# Substitutions in a nanobody directed at a plant dynein light chain

The target is a dynein light chain from flowering plants (Mesangiospermae). The site centres on one face of a helix, bordered by a second helix, a strand and nearby loops.

Target sequence: MLEGKATVEDTDMPAKMQLQATSAASRALDRFDVLDCRSIAAHIKKEFDTAHGPGWQCVVGCSFGCYFTHSKGSFIYFKLESLRFLVFKGMSDDQEQPLPLPPC

Starting nanobody (VHH) sequence: QLQLVESGGGLVQPGGSLRLSCEASGFTISTYHTGWYRQAPGKQRELVAFISRYGLTIYADSVKGRFTISRDNAKNTVYLQMNSLRPEDTAIYYCATIDASRPITDDDYFYWGKGTPVTVSS

Predicted starting complex, target first:
């Protein structure tokens, strides 16, 4: 079992919400292959939509760039194992503004 | 059956240090999320430090830089190293675990130890 470095890199969430995000990520890593970042991200997003209302977004990968806007208190970026996790809620779940997509 | 036993509490002078231990029996502590909570007289129980199943740590702002949570899987034990103690750290400290297979929600499953008292006074 890997007890590698795991850190919250940046956040404006209250501590309980940080626990919920990091716990959701931990459960996703138990259920899905670490290479299946799409399923991991979907799991975390769905758990947050259920717990905190719709409009949550999640990005998971080993390396990515991103540019986004978020509601106050609704952003966390953390590292767990070799993966980085970004969880945030946008200003509106029906907005048409584009989100940056990283090149592959 | 799950059992958590806290130890290491006591009386200490301001600026001193204590190391609390939470030893698990009947289960493997590294498969759970584990937290230290404290409750001072007349106050609500509050999170002090938390270590996730994968080793990610979260601290209350009041203890950042002074307290360190860690886990020793070989000893099935979670520790709280408390440095630079202040009188306001006086409380009963509880170890708690959460089944990592369940979301943390309003109906969270927390298994609690009996607590270990810490008093910081001259």
């Amino acid at each position: 079992m890997l007890e590698g470095k795991a850190t919250v890199e940046d956040t404006d969430m209250p501590a309980k919400m940080q626990l919920q995000a990091t716990s959701a990520a931990s459960r996703a890593l138990d259920r899905f292959d670490v290479l299946d970042c799409r399923s991991i991200a979907a799991h975390i997003k769905k758990e947050f939509d259920t717990a905190h209302g719709p409009g949550w977004q999640c990005v998971v990968g080993c390396s990515f760039g991103c540019y986004f806007t978020h509601s106050k208190g609704s952003f966390i970026y953390f590292k767990l194992e070799s993966l980085r996790f970004l969880v945030f809620k946008g200003m509106s779940d029906d907005q048409e503004q584009p989100l940056p997509l990283p090149p592959c | 059956q799950l059992q958590l036993v806290e130890s290491g509490g006591g009386l200490v002078q301001p600026g001193g240090s204590l190391r609390l231990s939470c030893e698990a029996s009947g289960f493997t502590i590294s498969t759970y999320h584990t937290g230290w909570y404290r409750q001072a007289p007349g106050k609500q129980r509050e999170l002090v430090a938390f270590i996730s199943r994968y080793g990610l740590t979260i601290y209350a702002d009041s203890v950042k830089g002074r307290f360190t949570i860690s886990r020793d899987n070989a000893k099935n034990t979670v520790y709280l190293q408390m440095n630079s103690l202040r009188p306001e750290d006086t409380a009963i400290y509880y170890c708690a675990t959460i089944d990592a297979s369940r979301p943390i929600t309003d109906d969270d499953y927390f298994y609690w130890g009996k607590g270990t008292p810490v008093t910081v006074s001259s």

Numbering is sequential along each chain and follows no antibody scheme. All structures and outcomes come from computational prediction, and none has been measured experimentally.

The target's central helix presents hydrophobic Leu19, polar Ser23 and Ser26, and charged Arg27 and Asp30. In the starting binder, Leu47, Phe50, Ile58 and Ile104 gather around that leucine, while His33 hydrogen-bonds to target Ser23. The binder's CDR2 loop reaches target Asp30 and the strand bearing Phe78 and Leu80, and CDR3 lies against target Gln20, Arg27 and Glu47. Each variant makes substitutions in the running best, which is initially the starting binder.

## 1. Variant R102T, I104E

For R102T with I104E, the prediction is that binding is down. In the starting CDR3, Arg102 makes a backbone hydrogen bond to target Arg27, while Ile104 rests on target Leu19, Gln20 and Ser23. The variant has no reliable pose and is dropped. A carboxylate probably suits the leucine surface poorly, although the two substitutions are not separated.

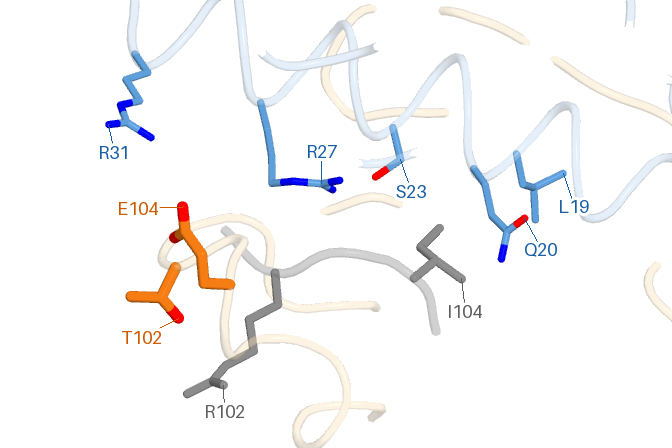
I104E and R102T overlaid on the earlier pose near target Leu19, Gln20, Ser23 and Arg27, with old side chains gray, new ones orange and target residues blue. In every panel, a dashed line is a polar contact in that particular model; some don't hold up in repeat predictions, and the text doesn't count them.

## 2. Variant T57S

Relative to the running best, T57S makes the predicted interaction neither stronger nor weaker. Thr57 in CDR2 only grazes target Ala6, and serine has no consistent partner, so the methyl group appears to matter little here. Binder Leu47 also leaves target Leu19 without evident cost. The starting design is retained.

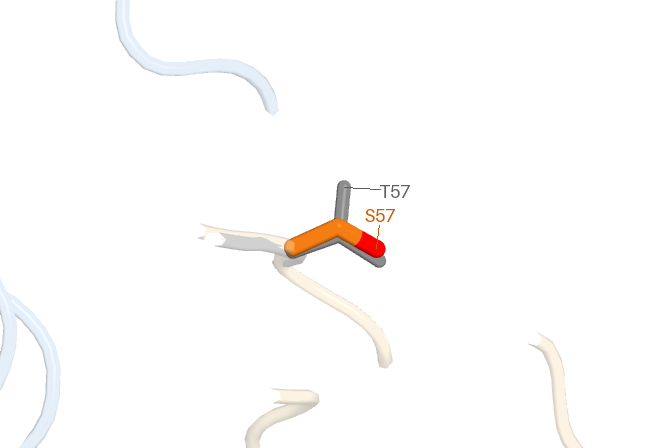
T57S, with no target residue near enough to be drawn.

## 3. Variant Y54S, A100G

With Y54S and A100G, the computed affinity for the target falls. Tyr54 in CDR2 lies against target Ser26, Leu29, Leu80 and Glu81 and hydrogen-bonds to Asp30, whereas Ala100 in CDR3 just brushes target Arg27. The variant cannot be placed with confidence and is not kept. Loss of the ring, extra loop flexibility from glycine, or both could be responsible.

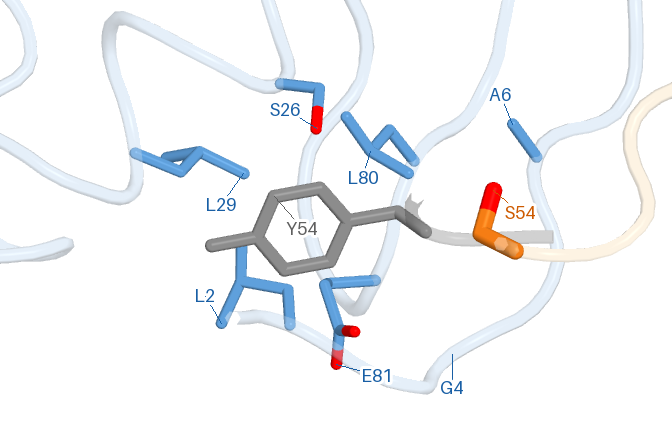
Y54S among target Ser26, Leu29, Leu80 and Glu81.

## 4. Variant F50D, R102K

If the binder takes on F50D and R102K, its engagement with the target is predicted to be enhanced. Asp50 in CDR2 touches target Leu19 as phenylalanine did, and Lys102 keeps the backbone hydrogen bond to target Arg27. Binder Leu47 loses contact with target Leu19. These contacts do not explain the gain, and neither substitution can be credited alone. The variant becomes the running best.

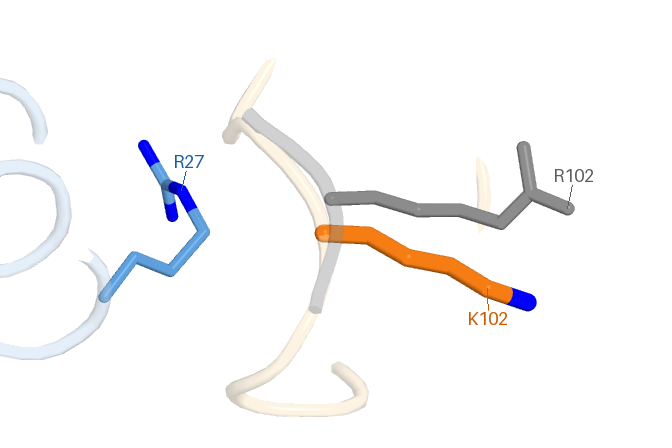
R102K beside target Arg27.

## 5. Variant P103D

It would seem that P103D leaves predicted affinity far lower. Pro103 in CDR3 sits against target Arg27, and with aspartate no dependable pose emerges. Although aspartate could in principle pair with the arginine, target Glu47 is also close, so charge repulsion is a plausible cause. Proline stays.

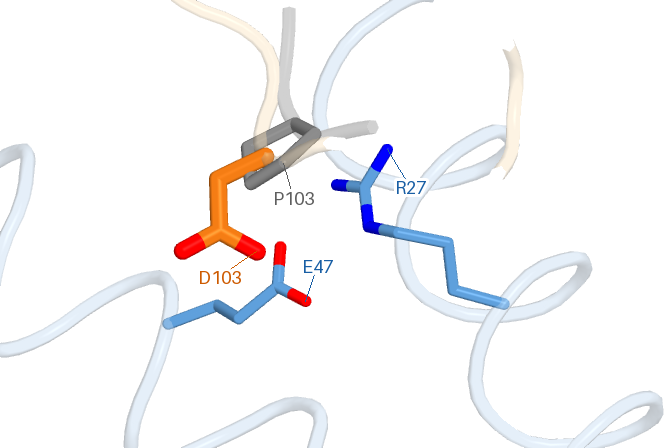
P103D with target Arg27 and Glu47.

## 6. Variant Y54T, L56Y

Once Y54T and L56Y are introduced, the nanobody is modelled as a much weaker binder. In the running best, Tyr54 covers target Ser26, Leu80 and Glu81, and Leu56 nestles among target Ala6, Thr7, Val8 and Thr22. The variant has no convincing placement and is discarded. Tyrosine may be too bulky for the space that leucine fills, though the ring at position 54 is lost at the same time.

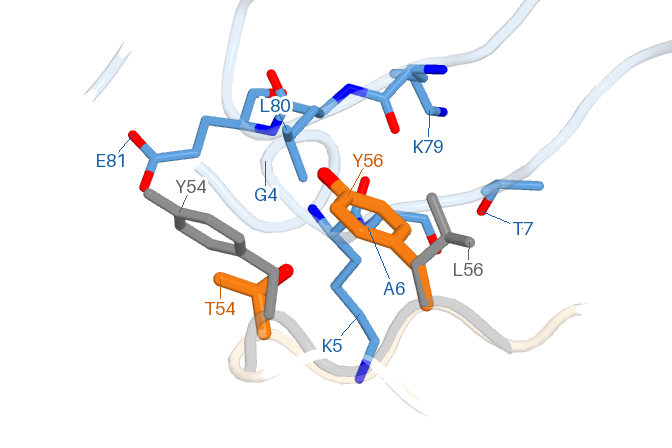
L56Y and Y54T overlaid on the earlier pose near target Ala6, Thr7, Leu80 and Glu81.

## 7. Variant R53L, L56N

The call for R53L with L56N is that predicted binding is sharply down. Leucine cannot reproduce the salt bridge from binder Arg53 to target Asp30, and Asn56 brings a polar amide to the largely nonpolar surface around target Ala6, Val8 and Thr22. Either could account for the decline, but the pose is too uncertain to show new contacts. Neither is carried forward.

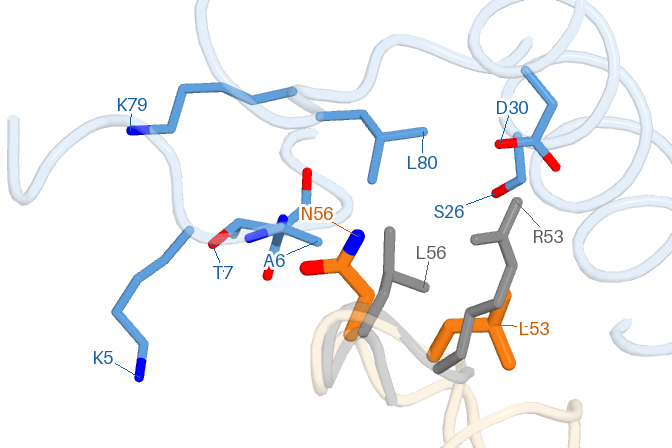
L56N and R53L overlaid on the earlier pose near target Ala6, Thr7, Ser26 and Asp30.

## 8. Variant Y59F

Relative to the running best, Y59F leaves the modelled interaction about as strong. Tyrosine and phenylalanine at this CDR2 position both make only glancing contact with target Ala15, which suggests that the hydroxyl does little at the interface. Tyr59 is retained.

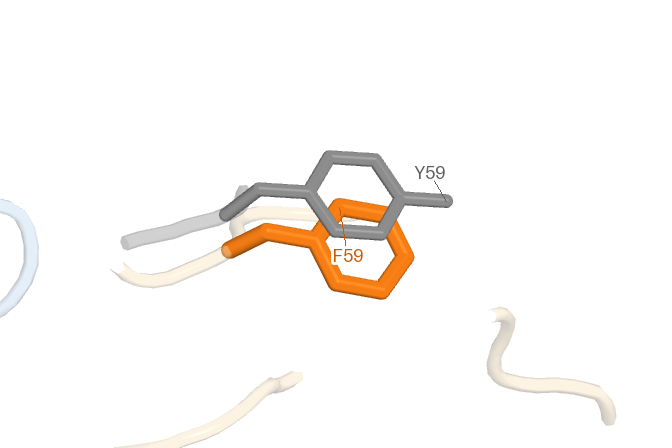
Y59F, with no target residue within drawing range.

## 9. Variant R53Y

With R53Y, the binder's predicted affinity falls. Arg53 forms a salt bridge with target Asp30, and the tyrosine variant yields no trustworthy pose. This single substitution shows that position 53 matters in its own right, probably because a neutral ring cannot replace the charge pair. Arginine stays.

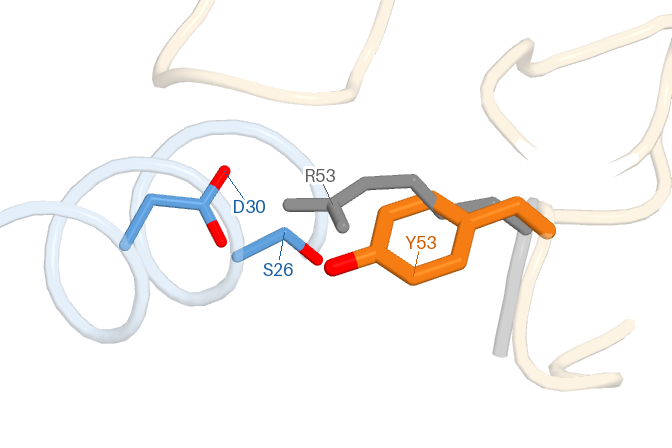
R53Y overlaid on the earlier pose beside target Ser26 and Asp30.

## 10. Variant Y59Q

If the binder takes on Y59Q, its engagement with the target is expected to be preserved. Glutamine skims target Ala15 just as tyrosine does, so even the aromatic ring seems dispensable at this edge of the interface. The running best is unchanged.

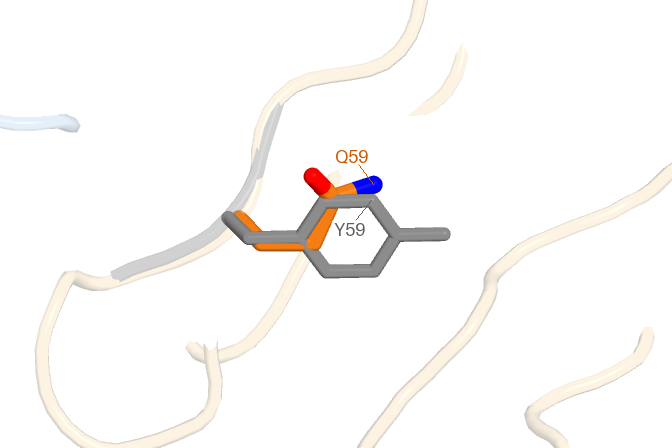
Y59Q, with no target residue close enough to appear.

## 11. Variant Y54S, K102R

Y54S with K102R appears to leave computed affinity about where it was. Ser54 gives up the tyrosine's packing against target Ser26, Leu80 and Glu81, making only faint contact with Ala6 and Leu80. Binder Arg102 makes the same backbone hydrogen bond to target Arg27 as lysine. Unless the substitutions offset each other, the tyrosine contributes less than its contacts suggest, and its loss may not alone explain variant 3. Neither is adopted.

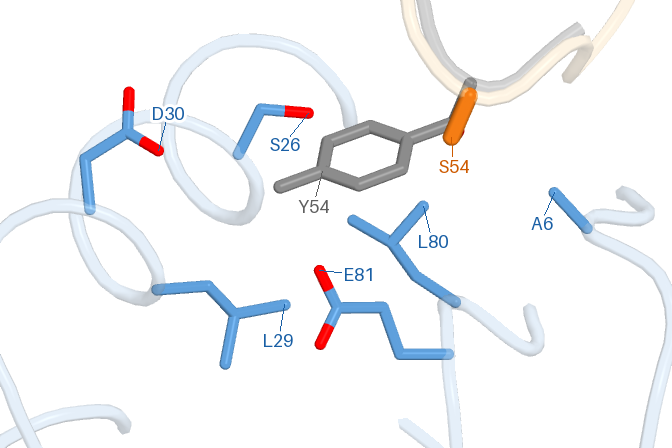
Y54S near target Ala6, Ser26, Leu80 and Glu81.

## 12. Variant Y54R

Once Y54R is introduced, the nanobody is predicted to become a much tighter binder. Arg54 retains the packing against target Ser26, Leu80 and Glu81 and extends it to Leu29. It also hydrogen-bonds to the side chain and backbone of target Ser26 and forms salt bridges with Asp30 and Glu81. Arginine seems to match this mixed surface, offering an aliphatic stem to the leucines and a positive tip to the acids.

Elsewhere, binder Ile51 gains contact with target Glu3, binder Arg53 hydrogen-bonds to target Ser26, and binder Leu56 reaches target Phe78. The variant becomes the running best.

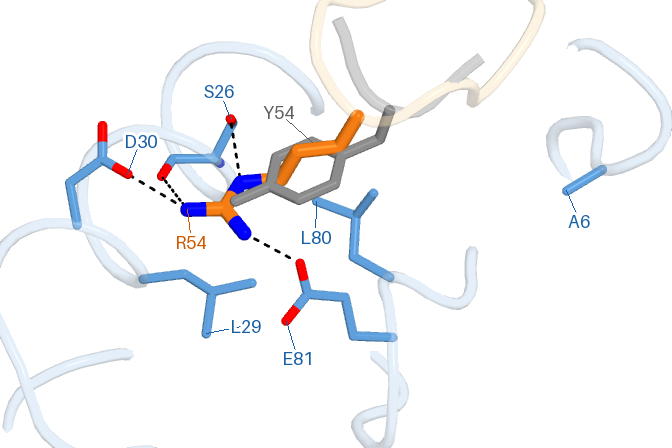
Y54R among target Ser26, Leu29, Asp30, Leu80 and Glu81.

## 13. Variant I98L, P103V

For I98L with P103V, predicted binding is flat. Either side chain at CDR3 position 98 scarcely reaches target Leu19. Pro103 contacts target Arg27 and Glu47, whereas valine keeps only Glu47, and binder Leu56 slips off target Val8. The proline ring thus seems replaceable by another small nonpolar group, in contrast to aspartate in variant 5. The running best stands.

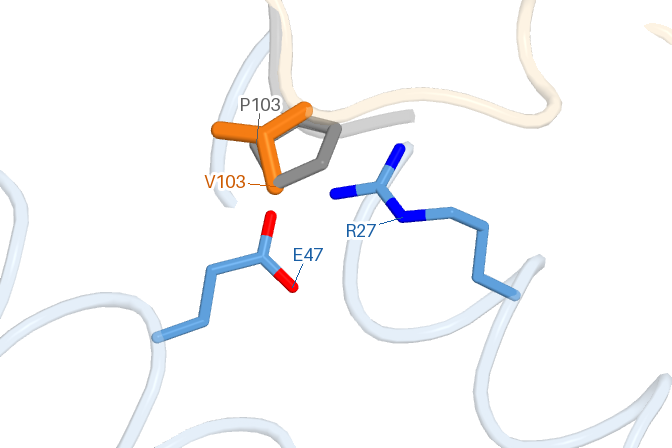
P103V beside target Arg27 and Glu47.

## 14. Variant H33L, Y59V

Relative to the running best, H33L with Y59V makes the computed interaction far weaker. His33 in CDR1 rests on target Leu19 and Ser23, while Tyr59 lightly touches target Thr7, Ala15 and Gln18. The variant lacks a well-defined pose and is dropped. Earlier tolerance at position 59 points toward loss of the histidine, but β-branched valine is not tested alone and may contribute.

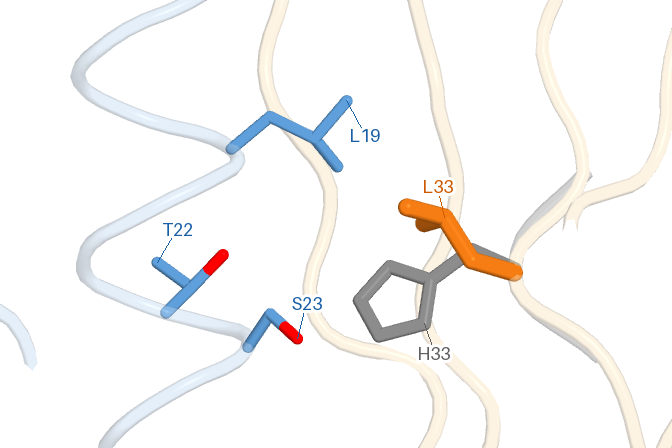
H33L overlaid on the earlier pose near target Leu19, Thr22 and Ser23.

## 15. Variant R53Y, L56F

With R53Y and L56F, modelled affinity falls steeply. Tyr53 loses the arginine's bonds to target Ser26 and Asp30 and merely brushes Arg27. Phe56 keeps the leucine's contacts with target Ala6, Thr22 and Leu80 but not Thr7, Val8 or Phe78.

The pose shifts. Binder Arg54 loses a hydrogen bond to target Ser26, and binder Ile51 and Thr57 leave target Glu3 and Gly4, although binder His33 gains a hydrogen bond to target Ser23. R53Y is already unfavorable in variant 9, and the larger ring at 56 may further displace CDR2. Neither is kept.

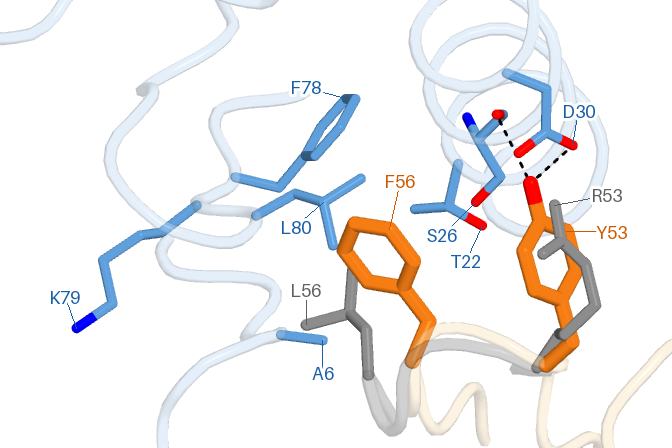
L56F and R53Y with target Ala6, Thr22, Ser26, Asp30, Phe78 and Leu80.

## 16. Variant T57S, S101Y

If the binder takes on T57S and S101Y, its predicted engagement with the target is enhanced. Thr57 touches target Gly4 and hydrogen-bonds with Ala6, Thr7 and Val8. Of these bonds, Ser57 keeps the backbone pairing with Ala6, and it adds one to the Gly4 backbone. In CDR3, Ser101 grazes target Arg27, and tyrosine grazes Asp30 as well.

Binder His33 gains a hydrogen bond to target Ser23 and binder Ile51 meets target Gly4, while binder Leu56 leaves target Val8. T57S is neutral in variant 2, but its contacts differ there, so the gain cannot be assigned to either substitution. Both enter the running best.

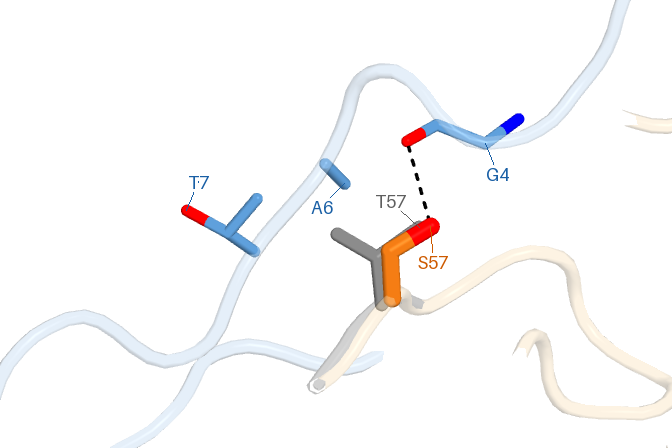
T57S alongside target Gly4, Ala6 and Thr7.

## 17. Variant D106S

It would seem that D106S leaves computed affinity much lower. Asp106 in CDR3 forms a salt bridge with target Lys16, and the serine variant cannot be positioned reliably. The charge pair probably anchors CDR3 at this end of the helix, a role that a short neutral side chain cannot fill. Aspartate stays.

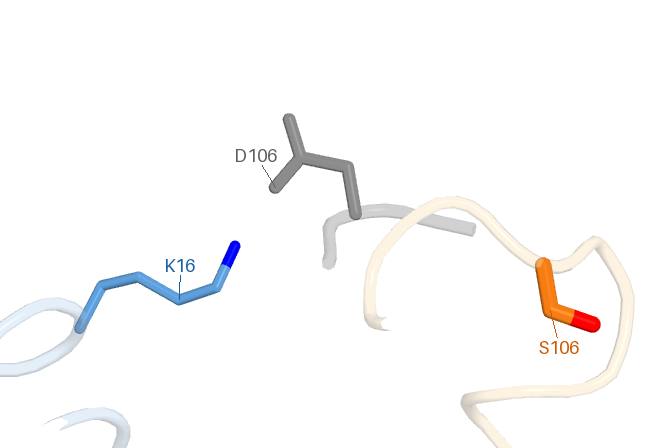
D106S overlaid on the earlier pose beside target Lys16.

## 18. Variant Y101S, D106S

Once Y101S and D106S are introduced, the nanobody is expected to be a far weaker binder. Ser106 loses the salt bridge to target Lys16 and finds no stable partner, and Ser101 keeps a marginal contact with target Arg27 but none with Asp30. Binder Ala100 gains a backbone hydrogen bond to target Arg27, but binder Pro103 leaves that residue and binder Arg53 loses its bond to target Ser26. Given variant 17, D106S could suffice to explain the drop. The running best is retained.

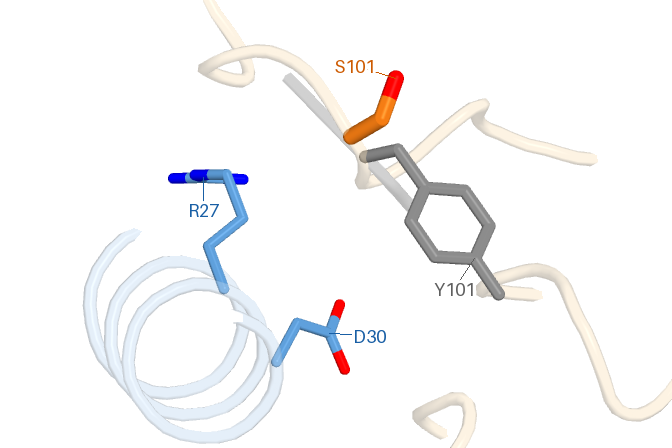
Y101S near target Arg27 and Asp30.

## 19. Variant R54Y, P103T

The call for R54Y with P103T is that modelled binding is far down. Tyrosine cannot make the salt bridges from binder Arg54 to target Asp30 and Glu81, and threonine replaces the proline lying against target Arg27 and Glu47. No credible pose results, and the variant is discarded. Reversal of Y54R is the likelier cause, since similarly shaped valine is tolerated at 103, but a cost from threonine is not excluded.

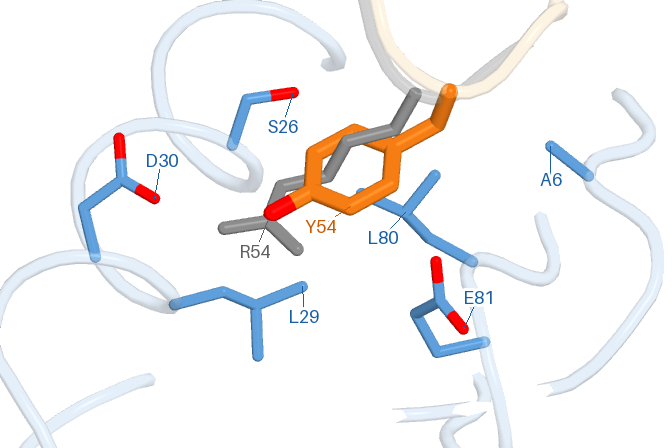
R54Y among target Ser26, Leu29, Asp30, Leu80 and Glu81.

## The overall best design

Variant 16 is the overall best, carrying F50D, Y54R, T57S, S101Y and R102K. Its predicted binding is far better than that of the starting design, and its interface is modelled with confidence.

Final sequence: QLQLVESGGGLVQPGGSLRLSCEASGFTISTYHTGWYRQAPGKQRELVADISRRGLSIYADSVKGRFTISRDNAKNTVYLQMNSLRPEDTAIYYCATIDAYKPITDDDYFYWGKGTPVTVSS

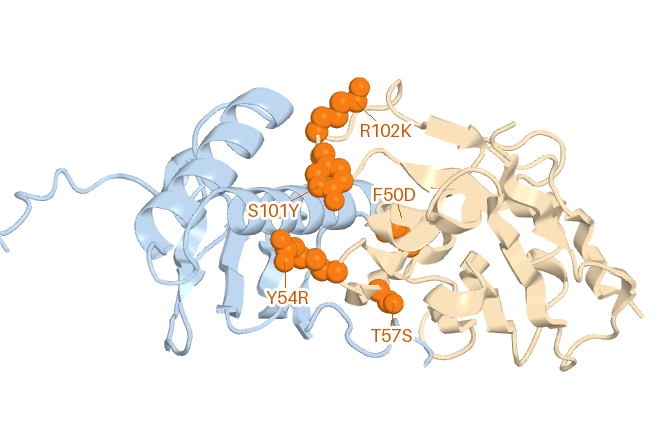
The whole final complex, with the target pale blue, the binder pale orange and side chains that differ from the start as orange spheres.

## What the target wants from a binder

The predictions favor complementary charges at both ends of the target's central helix. Arginines at binder positions 53 and 54 engage target Asp30 and Ser26, with Arg54 also reaching target Glu81, while aspartate at binder position 106 pairs with target Lys16. Each preference is supported by a single substitution.

Between these anchors, the favored design keeps binder Ile58 and Ile104 against target Leu19, binder His33 on target Ser23, and binder Leu56 among target Ala6, Thr22, Phe78 and Leu80. Binder Ser57 bonds to the backbone of the target's N-terminal segment, where framework residues 70 to 73 and Tyr79 contact target Leu2 and Glu3. These roles rest mainly on modelled contacts and paired substitutions, so they are less certain. Binder position 103 suits a small nonpolar residue, and position 59 accepts tyrosine, phenylalanine or glutamine.

The predictions disfavor removing any of the three charged anchors or placing aspartate at 103. On the weaker evidence of paired substitutions, they also argue against aromatic residues or asparagine at 56, leucine at 33 and glutamate at 104.